The target is a nuclear transport factor 2 family protein from Actinomycetes.

Target sequence: MSDAAVRGAVQKLVDAEELRRSLGTFARVVDGKRWSEVSQIFADDVTFDYGDEGPQSGLPALVQTFRRYLENCGGTQHLIGSIQVDVHDDDTAVTRAYVQARHQGLGPLAAENFDTNGEYTDTWARRPEGWRIVNRVSRWSAMSGNPAVLFTQ

Starting minibinder sequence: MKKKKKLTIKELYEKQLEFLDELEDDLDEELLEKLKEILKKQYEQHKNLKNIEFFLFFAKYFLKRALKKAAPGKDTEEIIERVEEFFKEFE

Backbone model:
């Protein structure tokens, strides 16, 4: 194996680890409701489909989608796992990850929860500021509990 | 207590589209198409989950949300009440 082939292989491993770390950062940012930090994971020109209102674009619309699901409930936790990473030679990548999100209720619903299971399919591009998600498709596979928890207010 | 007819998620989706057609004269064309797209997305998201209660909950929620955003305030409140009445028949 040539030195160039070894460096290429190492770079793909480093890139894959950075993508995995960024998915973890995403979970911590949204569970912390740190909306100004969403740009650390998503591109300004991101497109996305969370299955609720169809395809949308732009970081402000994405943040509003996150606030819709997370801002009117109590504590939340997103667990990201079963991650598959494909790093391409053209400075793009695709990740596929399972997500489990738990939402605790507020006020009259404080003893209740709503849980979702789903999958993120993310397309990434290497930008001057680092790897960023340029497209996210979210699909849900399971739900349990009381969905009114998401919209207590 | 009388048991209601059990409908599949597909049958419920079709009834939701029929309901939106009844609102044709009350909504502009662009908003009506947006509401139909919302229902299509909710149907596609829930059809394989086979949980009718979640489908009804989220379909109702997102229809009402879109109506409130399109014409906030009193202008759409009557239409939102018709949405509530429609969904009560299946809950």
């Amino acid at each position: 194996m040539s030195d160039a082939a070894v460096r290429g292989a190492v770079q793909k491993l480093v890139d894959a680890e950075e993508l995995r770390r960024s998915l973890g950062t995403f979970a911590r940012v949204v569970d912390g409701k740190r909306w100004s930090e969403v740009s650390q994971i998503f591109a300004d020109d991101v497109t996305f489909d969370y299955g609720d209102e169809g395809p949308q674009s732009g970081l402000p619309a994405l943040v509003q989608t996150f606030r819709r699901y997370l801002e009117n409930c109590g504590g939340t936790q997103h667990l990201i796992g079963s991650i598959q990473v494909d790093v391409h030679d053209d400075d793009t990548a695709v990740t596929r990850a399972y997500v489990q999100a738990r939402h605790q209720g507020l006020g009259p619903l404080a003893a209740e929860n709503f849980d979702t299971n789903g999958e993120y399919t993310d397309t990434w591009a290497r930008r001057p500021e680092g790897w960023r998600i340029v497209n996210r498709v979210s699909r849900w596979s399971a739900m349990s509990g009381n969905p009114a928890v998401l919209f207590t207010q | 207590m009388k048991k209601k007819k059990k409908l599949t998620i597909k049958e419920l989706y079709e009834k939701q589209l029929e309901f939106l057609d009844e609102l044709e004269d009350d909504l502009d064309e662009e908003l009506l198409e947006k509401l139909k797209e919302i229902l299509k997305k909710q149907y596609e998201q829930h059809k394989n989950l086979k949980n009718i209660e979640f489908f009804l909950f989220f379909a109702k929620y997102f229809l009402k949300r879109a109506l409130k955003k399109a014409a906030p305030g009193k202008d759409t409140e009557e239409i939102i009440e018709r949405v509530e009445e429609f969904f009560k028949e299946f809950e």

All structures and binding effects here are computed rather than measured, and may be mistaken.

## Mutant 1: F62W+R65D

Both edits lie in helix 3 of the starting binder, the initial reference. F62 rests against target D52, R68 and Y69, while R65 forms a salt bridge with target E53 and lies against the like-charged R68. With F62W+R65D introduced, predicted affinity falls sharply. No reliable bound structure emerges. Tryptophan may crowd the site, and aspartate may repel E53.

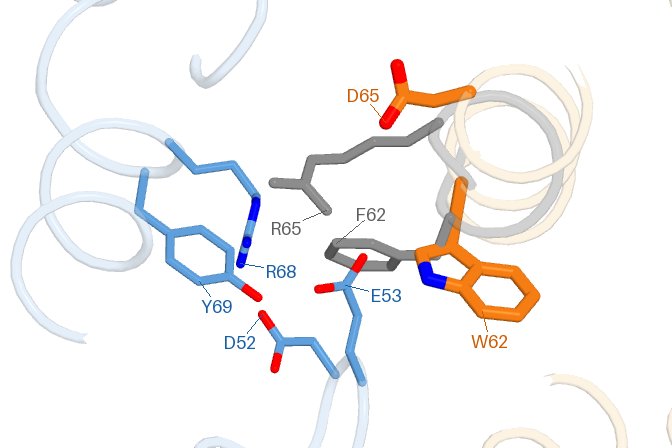
F62W+R65D overlaid on the reference pose near target D52, E53, R68 and Y69, with old side chains gray, new ones orange and target residues blue. These views use one predicted model apiece and draw its polar contacts as dashes; only those that persist from model to model count as bonds in the text.

## Mutant 2: H46I+Y61L

Binder H46, in helix 2, touches target M143, and Y61, in helix 3, touches target F151. Binding after H46I+Y61L is predicted to be weaker. The binder's placement becomes uncertain, perhaps because branched side chains cover these hydrophobic partners less well than flat rings.

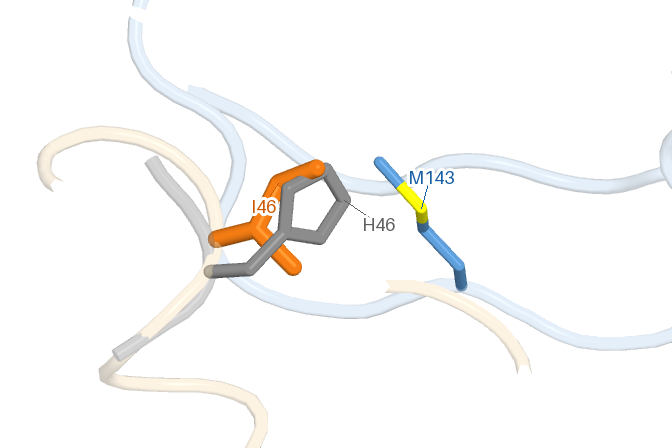
H46I overlaid on the reference pose beside target M143.

## Mutant 3: F54L+F57M

In helix 3, binder F54 contacts target F114, M143, S144 and P147, and F57 contacts P147, A148 and F151. F54L+F57M amounts to a large loss in predicted binding. The model finds no dependable pose. Both replacements are nonpolar, which suggests that this patch needs aromatic shape as well as hydrophobicity.

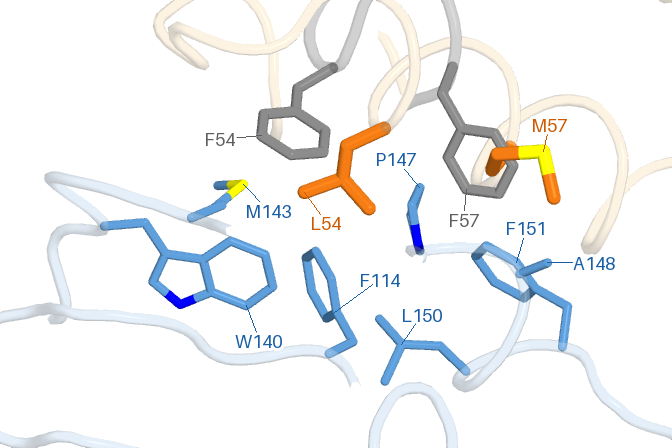
F54L+F57M among target F114, M143, P147 and F151.

## Mutant 4: K41R+L49I

In helix 2, binder K41 lies along target loop residues E53 and G54, and L49 meets strand residues S141 and M143. With K41R+L49I introduced, predicted affinity rises, and this mutant becomes the reference. Both new residues keep the same partners. Binder Q42 and Q45 gain hydrogen bonds to target D52, although Q45 stops packing against G51. A small shift of the helix may underlie the gain, which cannot be assigned to either edit.

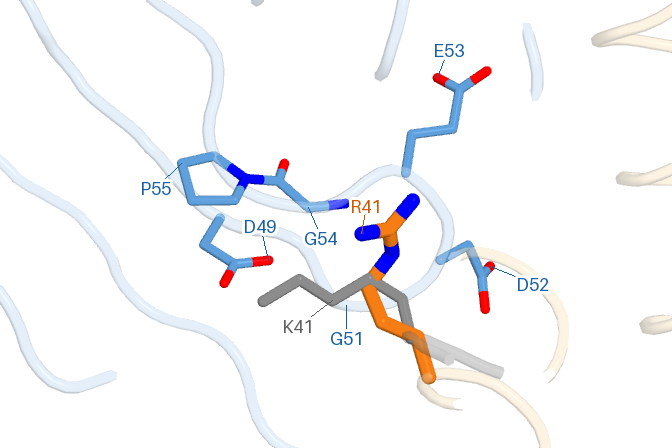
K41R beside target G51, D52, E53 and G54.

## Mutant 5: F54Y+F58I

Binder F54 sits against target F114 and the stretch from M143 to P147, while F58, a helical turn away, contacts F114, M143, P147, L150 and F151. Binding after F54Y+F58I is predicted to be much weaker. Y54 hydrogen-bonds to target D52 and loses S144 and G145, and I58 reaches only D52 and F151. Isoleucine probably leaves the hydrophobic patch underfilled, though the edits are not separated.

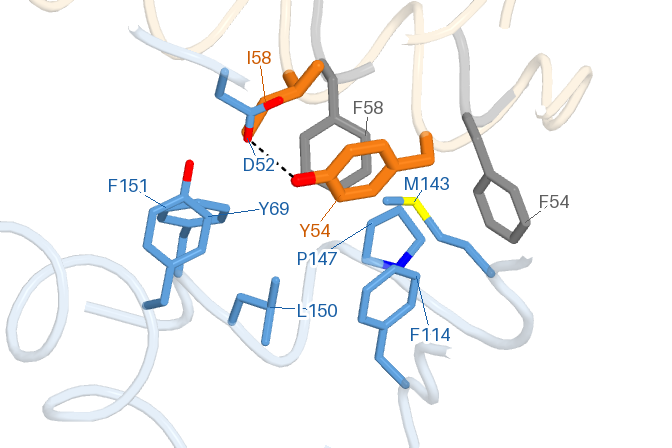
F54Y+F58I near target D52, F114, M143 and F151.

## Mutant 6: R41S

Binder R41 leans on target E53 and G54. R41S is a gain for predicted binding and is carried forward. S41 hydrogen-bonds to the backbone of target G54, binder K34 bonds to the backbone of E53, and I38 settles against E53. Binder Q42 and Q45 give up their bonds to the D52 side chain, with Q42 moving to its backbone. The short serine plausibly lets helix 2 approach the loop more closely.

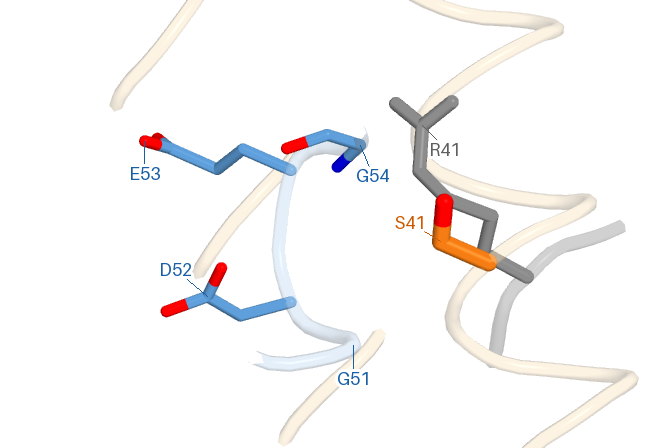
R41S beside target G51, D52, E53 and G54.

## Mutant 7: F57D+F62W

Binder F57 covers target P147, A148 and F151, and F62 touches D52, E53, R68 and Y69. With F57D+F62W introduced, predicted affinity drops steeply. The bound arrangement is unresolved. Placing a carboxylate against a nonpolar surface is probably costly, and tryptophan, shared with mutant 1, may add to the loss.

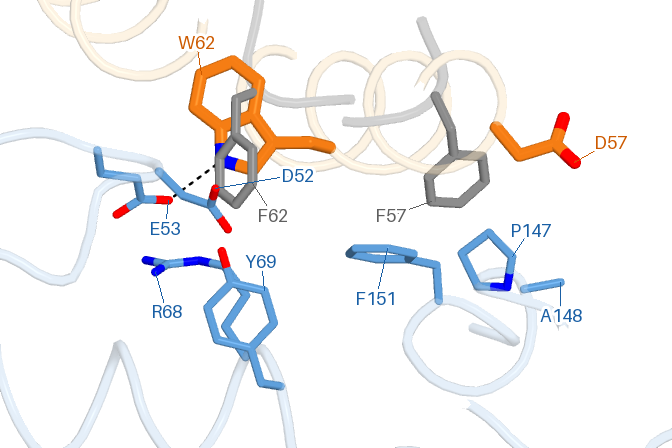
F57D+F62W with target R68, Y69, P147 and F151.

## Mutant 8: S41A+F57R

Binder S41 bonds to the backbone of target G54, and F57 lies on P147, A148 and F151. Binding after S41A+F57R is predicted to be far weaker. No trustworthy complex results. Alanine lacks the bonding hydroxyl and arginine brings charge to a hydrophobic surface, so either could be responsible.

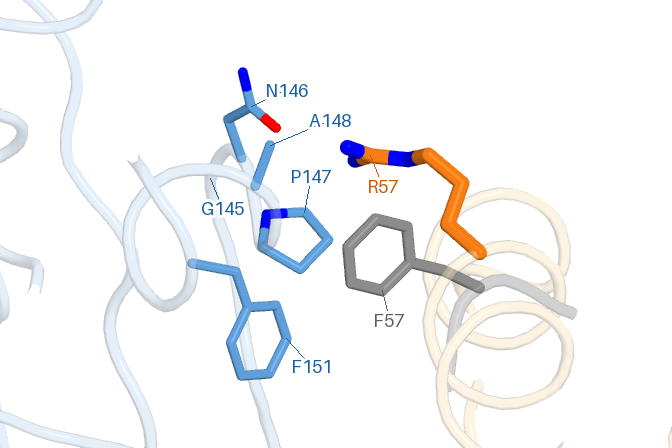
F57R overlaid on the reference pose near target P147, A148 and F151.

## Mutant 9: F57V+F58V

Together, binder F57 and F58 cover target F114, W140, M143, P147, A148, L150 and F151. F57V+F58V represents a major loss for predicted binding. The binder cannot be positioned with confidence. Valines are probably too short to span this surface, and they also favor helices less.

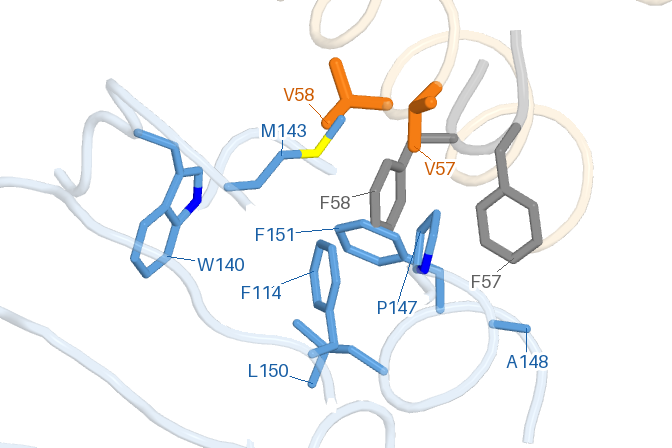
F57V+F58V facing target F114, W140, P147 and F151.

## Mutant 10: K34M

Binder K34, in helix 2, donates a hydrogen bond to the backbone of target E53. With K34M introduced, predicted affinity falls sharply. The pose is no longer well defined. Methionine cannot make this bond and removes a positive charge near an acidic loop, but the contact alone hardly explains so large an effect.

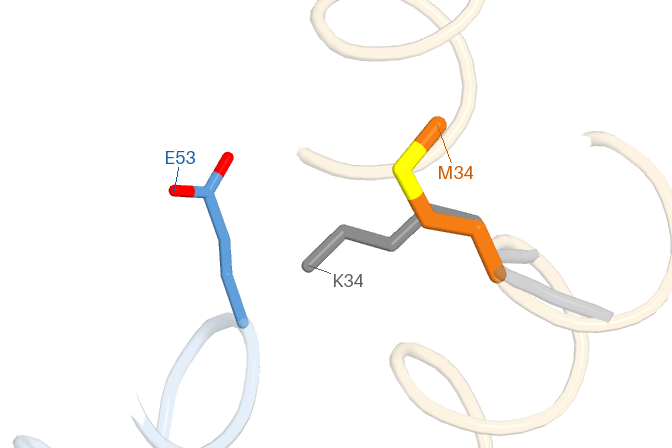
K34M overlaid on the reference pose beside target E53.

## Mutant 11: Q45K+F57L

Binder Q45, in helix 2, hydrogen-bonds to the backbones of target G51 and W140, while F57 meets P147, A148 and F151. Binding after Q45K+F57L is predicted to be much weaker. K45 forms a salt bridge with target D52 but loses both backbone bonds, and L57 retains only P147. Binder K34 also loses its bond to E53, and F62 leaves Y69. The new charge pair apparently cannot offset these losses.

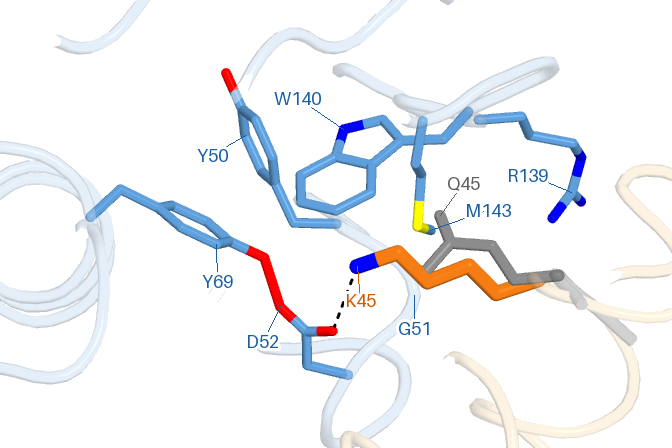
Q45K near target G51, D52 and W140.

## Mutant 12: Q45H+F54K+Y61W

Binder Q45 bridges target G51 and W140, F54 contacts F114, M143, S144 and P147, and Y61 touches R68 and F151. Q45H+F54K+Y61W is a large setback for predicted binding. H45 lies against G51, R139 and W140 without the backbone bonds. K54 bonds to the G145 backbone but loses S144, and W61 keeps its partners. The K34 bond and the F62 contact with Y69 again disappear. Losing the glutamine's bonds and placing a charge beside F114 are both plausible causes.

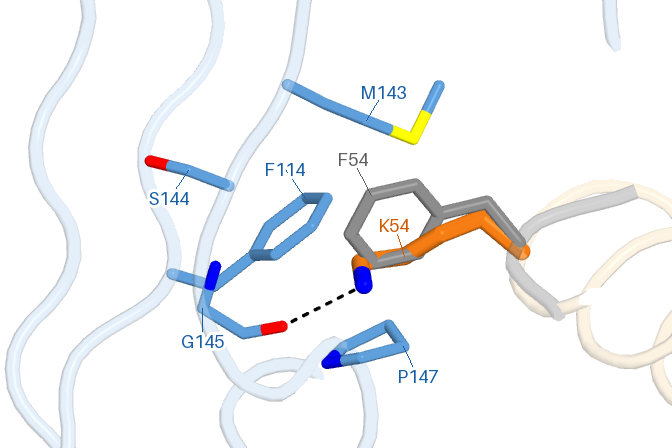
F54K among target F114, M143, G145 and P147.

## Mutant 13: F54Y+F62N

Binder F54 rests on target F114, M143, S144 and P147, and F62 on D52, E53, R68 and Y69. With F54Y+F62N introduced, predicted affinity falls. Y54 keeps its partners and adds a hydrogen bond to the G145 backbone, whereas N62 only grazes D52 and Y69. Binder Q42 replaces Q45 in bonding to G51, and the K34 bond is lost. Reduced packing at position 62 is the likelier cause.

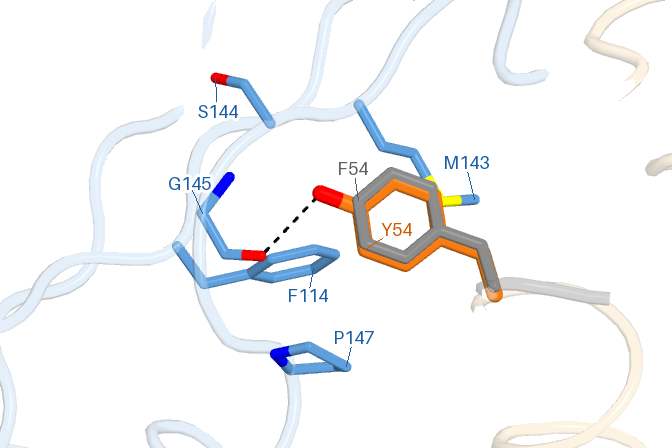
F54Y among target F114, M143, S144, G145 and P147.

## Mutant 14: N48R

Binder N48, in helix 2, has no consistent contact with the target. Binding after N48R is predicted to be far weaker. R48 bonds to the backbone of target W140 but presses against R139, and binder K34 loses its bond to E53. Repulsion between the arginines probably outweighs the added hydrogen bond.

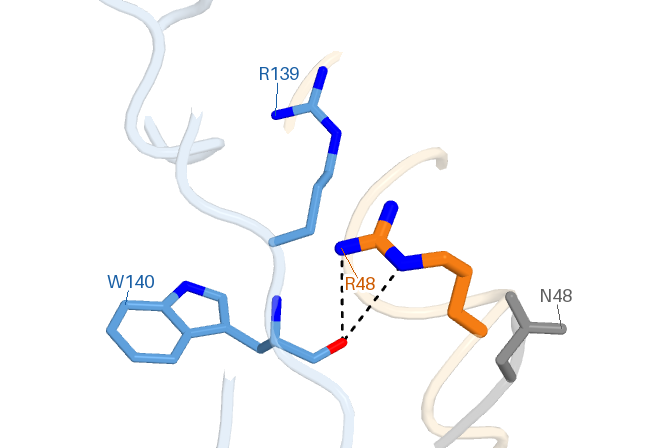
N48R beside target R139 and W140.

## Mutant 15: H46F+F54Y+R65H

Binder H46 touches target M143, F54 contacts F114, M143, S144 and P147, and R65 pairs with E53 while lying against R68. H46F+F54Y+R65H is a gain for predicted binding and becomes the reference. F46 extends to target W140, and Y54 keeps its packing while bonding to the G145 backbone. H65 gives up the salt bridge but hydrogen-bonds to R68. Broader aromatic packing, added hydrogen bonds and relief of charge repulsion may all contribute.

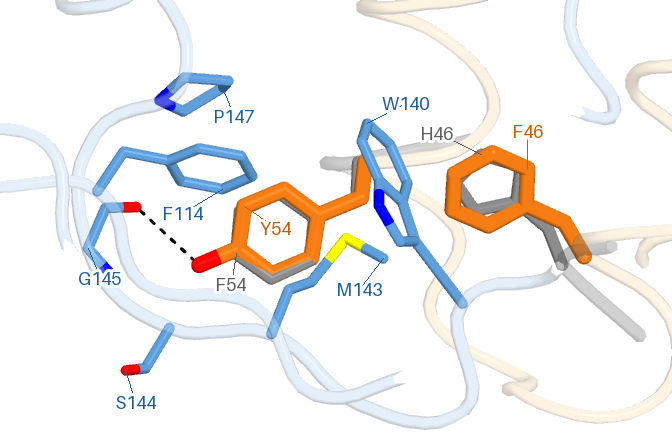
H46F+F54Y with target F114, W140, M143, G145 and P147.

## Final design and target preferences

The best design is mutant 15, which differs from the start by K41S+H46F+L49I+F54Y+R65H. It is predicted to bind far more strongly, with a confidently modelled interface.

Final sequence: MKKKKKLTIKELYEKQLEFLDELEDDLDEELLEKLKEILKSQYEQFKNIKNIEYFLFFAKYFLKHALKKAAPGKDTEEIIERVEEFFKEFE

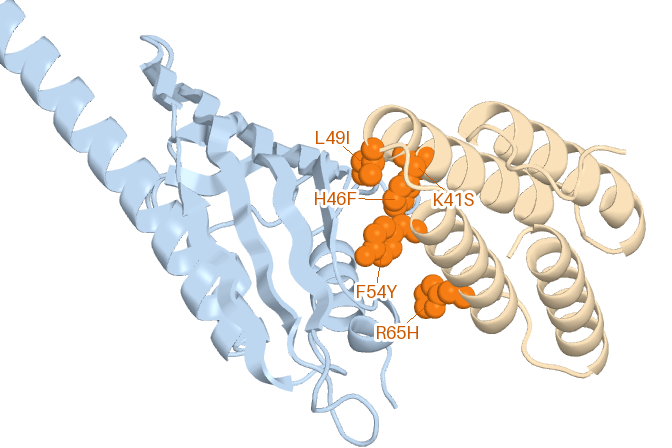
The final complex, with the target pale blue, the binder pale orange and side chains that differ from the start as orange spheres.

The predictions favor an aromatic face on binder helix 3. Y54, F57 and F58 cover the target's hydrophobic patch around F114, M143, P147 and F151, while Y61 and F62 extend the interface to R68 and Y69. Every mutant that replaces one of these rings with a nonaromatic residue fares worse, although always alongside other edits. Tryptophan at 61 or 62 likewise appears only in mutants predicted to be weaker. Tyrosine at 54 accompanies a gain only with F58 and F62 intact, and histidine at 65 appears to suit target R68.

On binder helix 2, the predictions favor a small hydrogen-bonding residue at 41 and glutamines at 42 and 45, all engaging the target's backbone, with hydrophobic F46 and I49 against W140 and M143. They favor lysine over methionine at 34, although K34 is not among the final contacts. They argue against smaller or charged side chains on the hydrophobic patch, the loss of Q45's backbone bonds, and arginine at 48 beside target R139.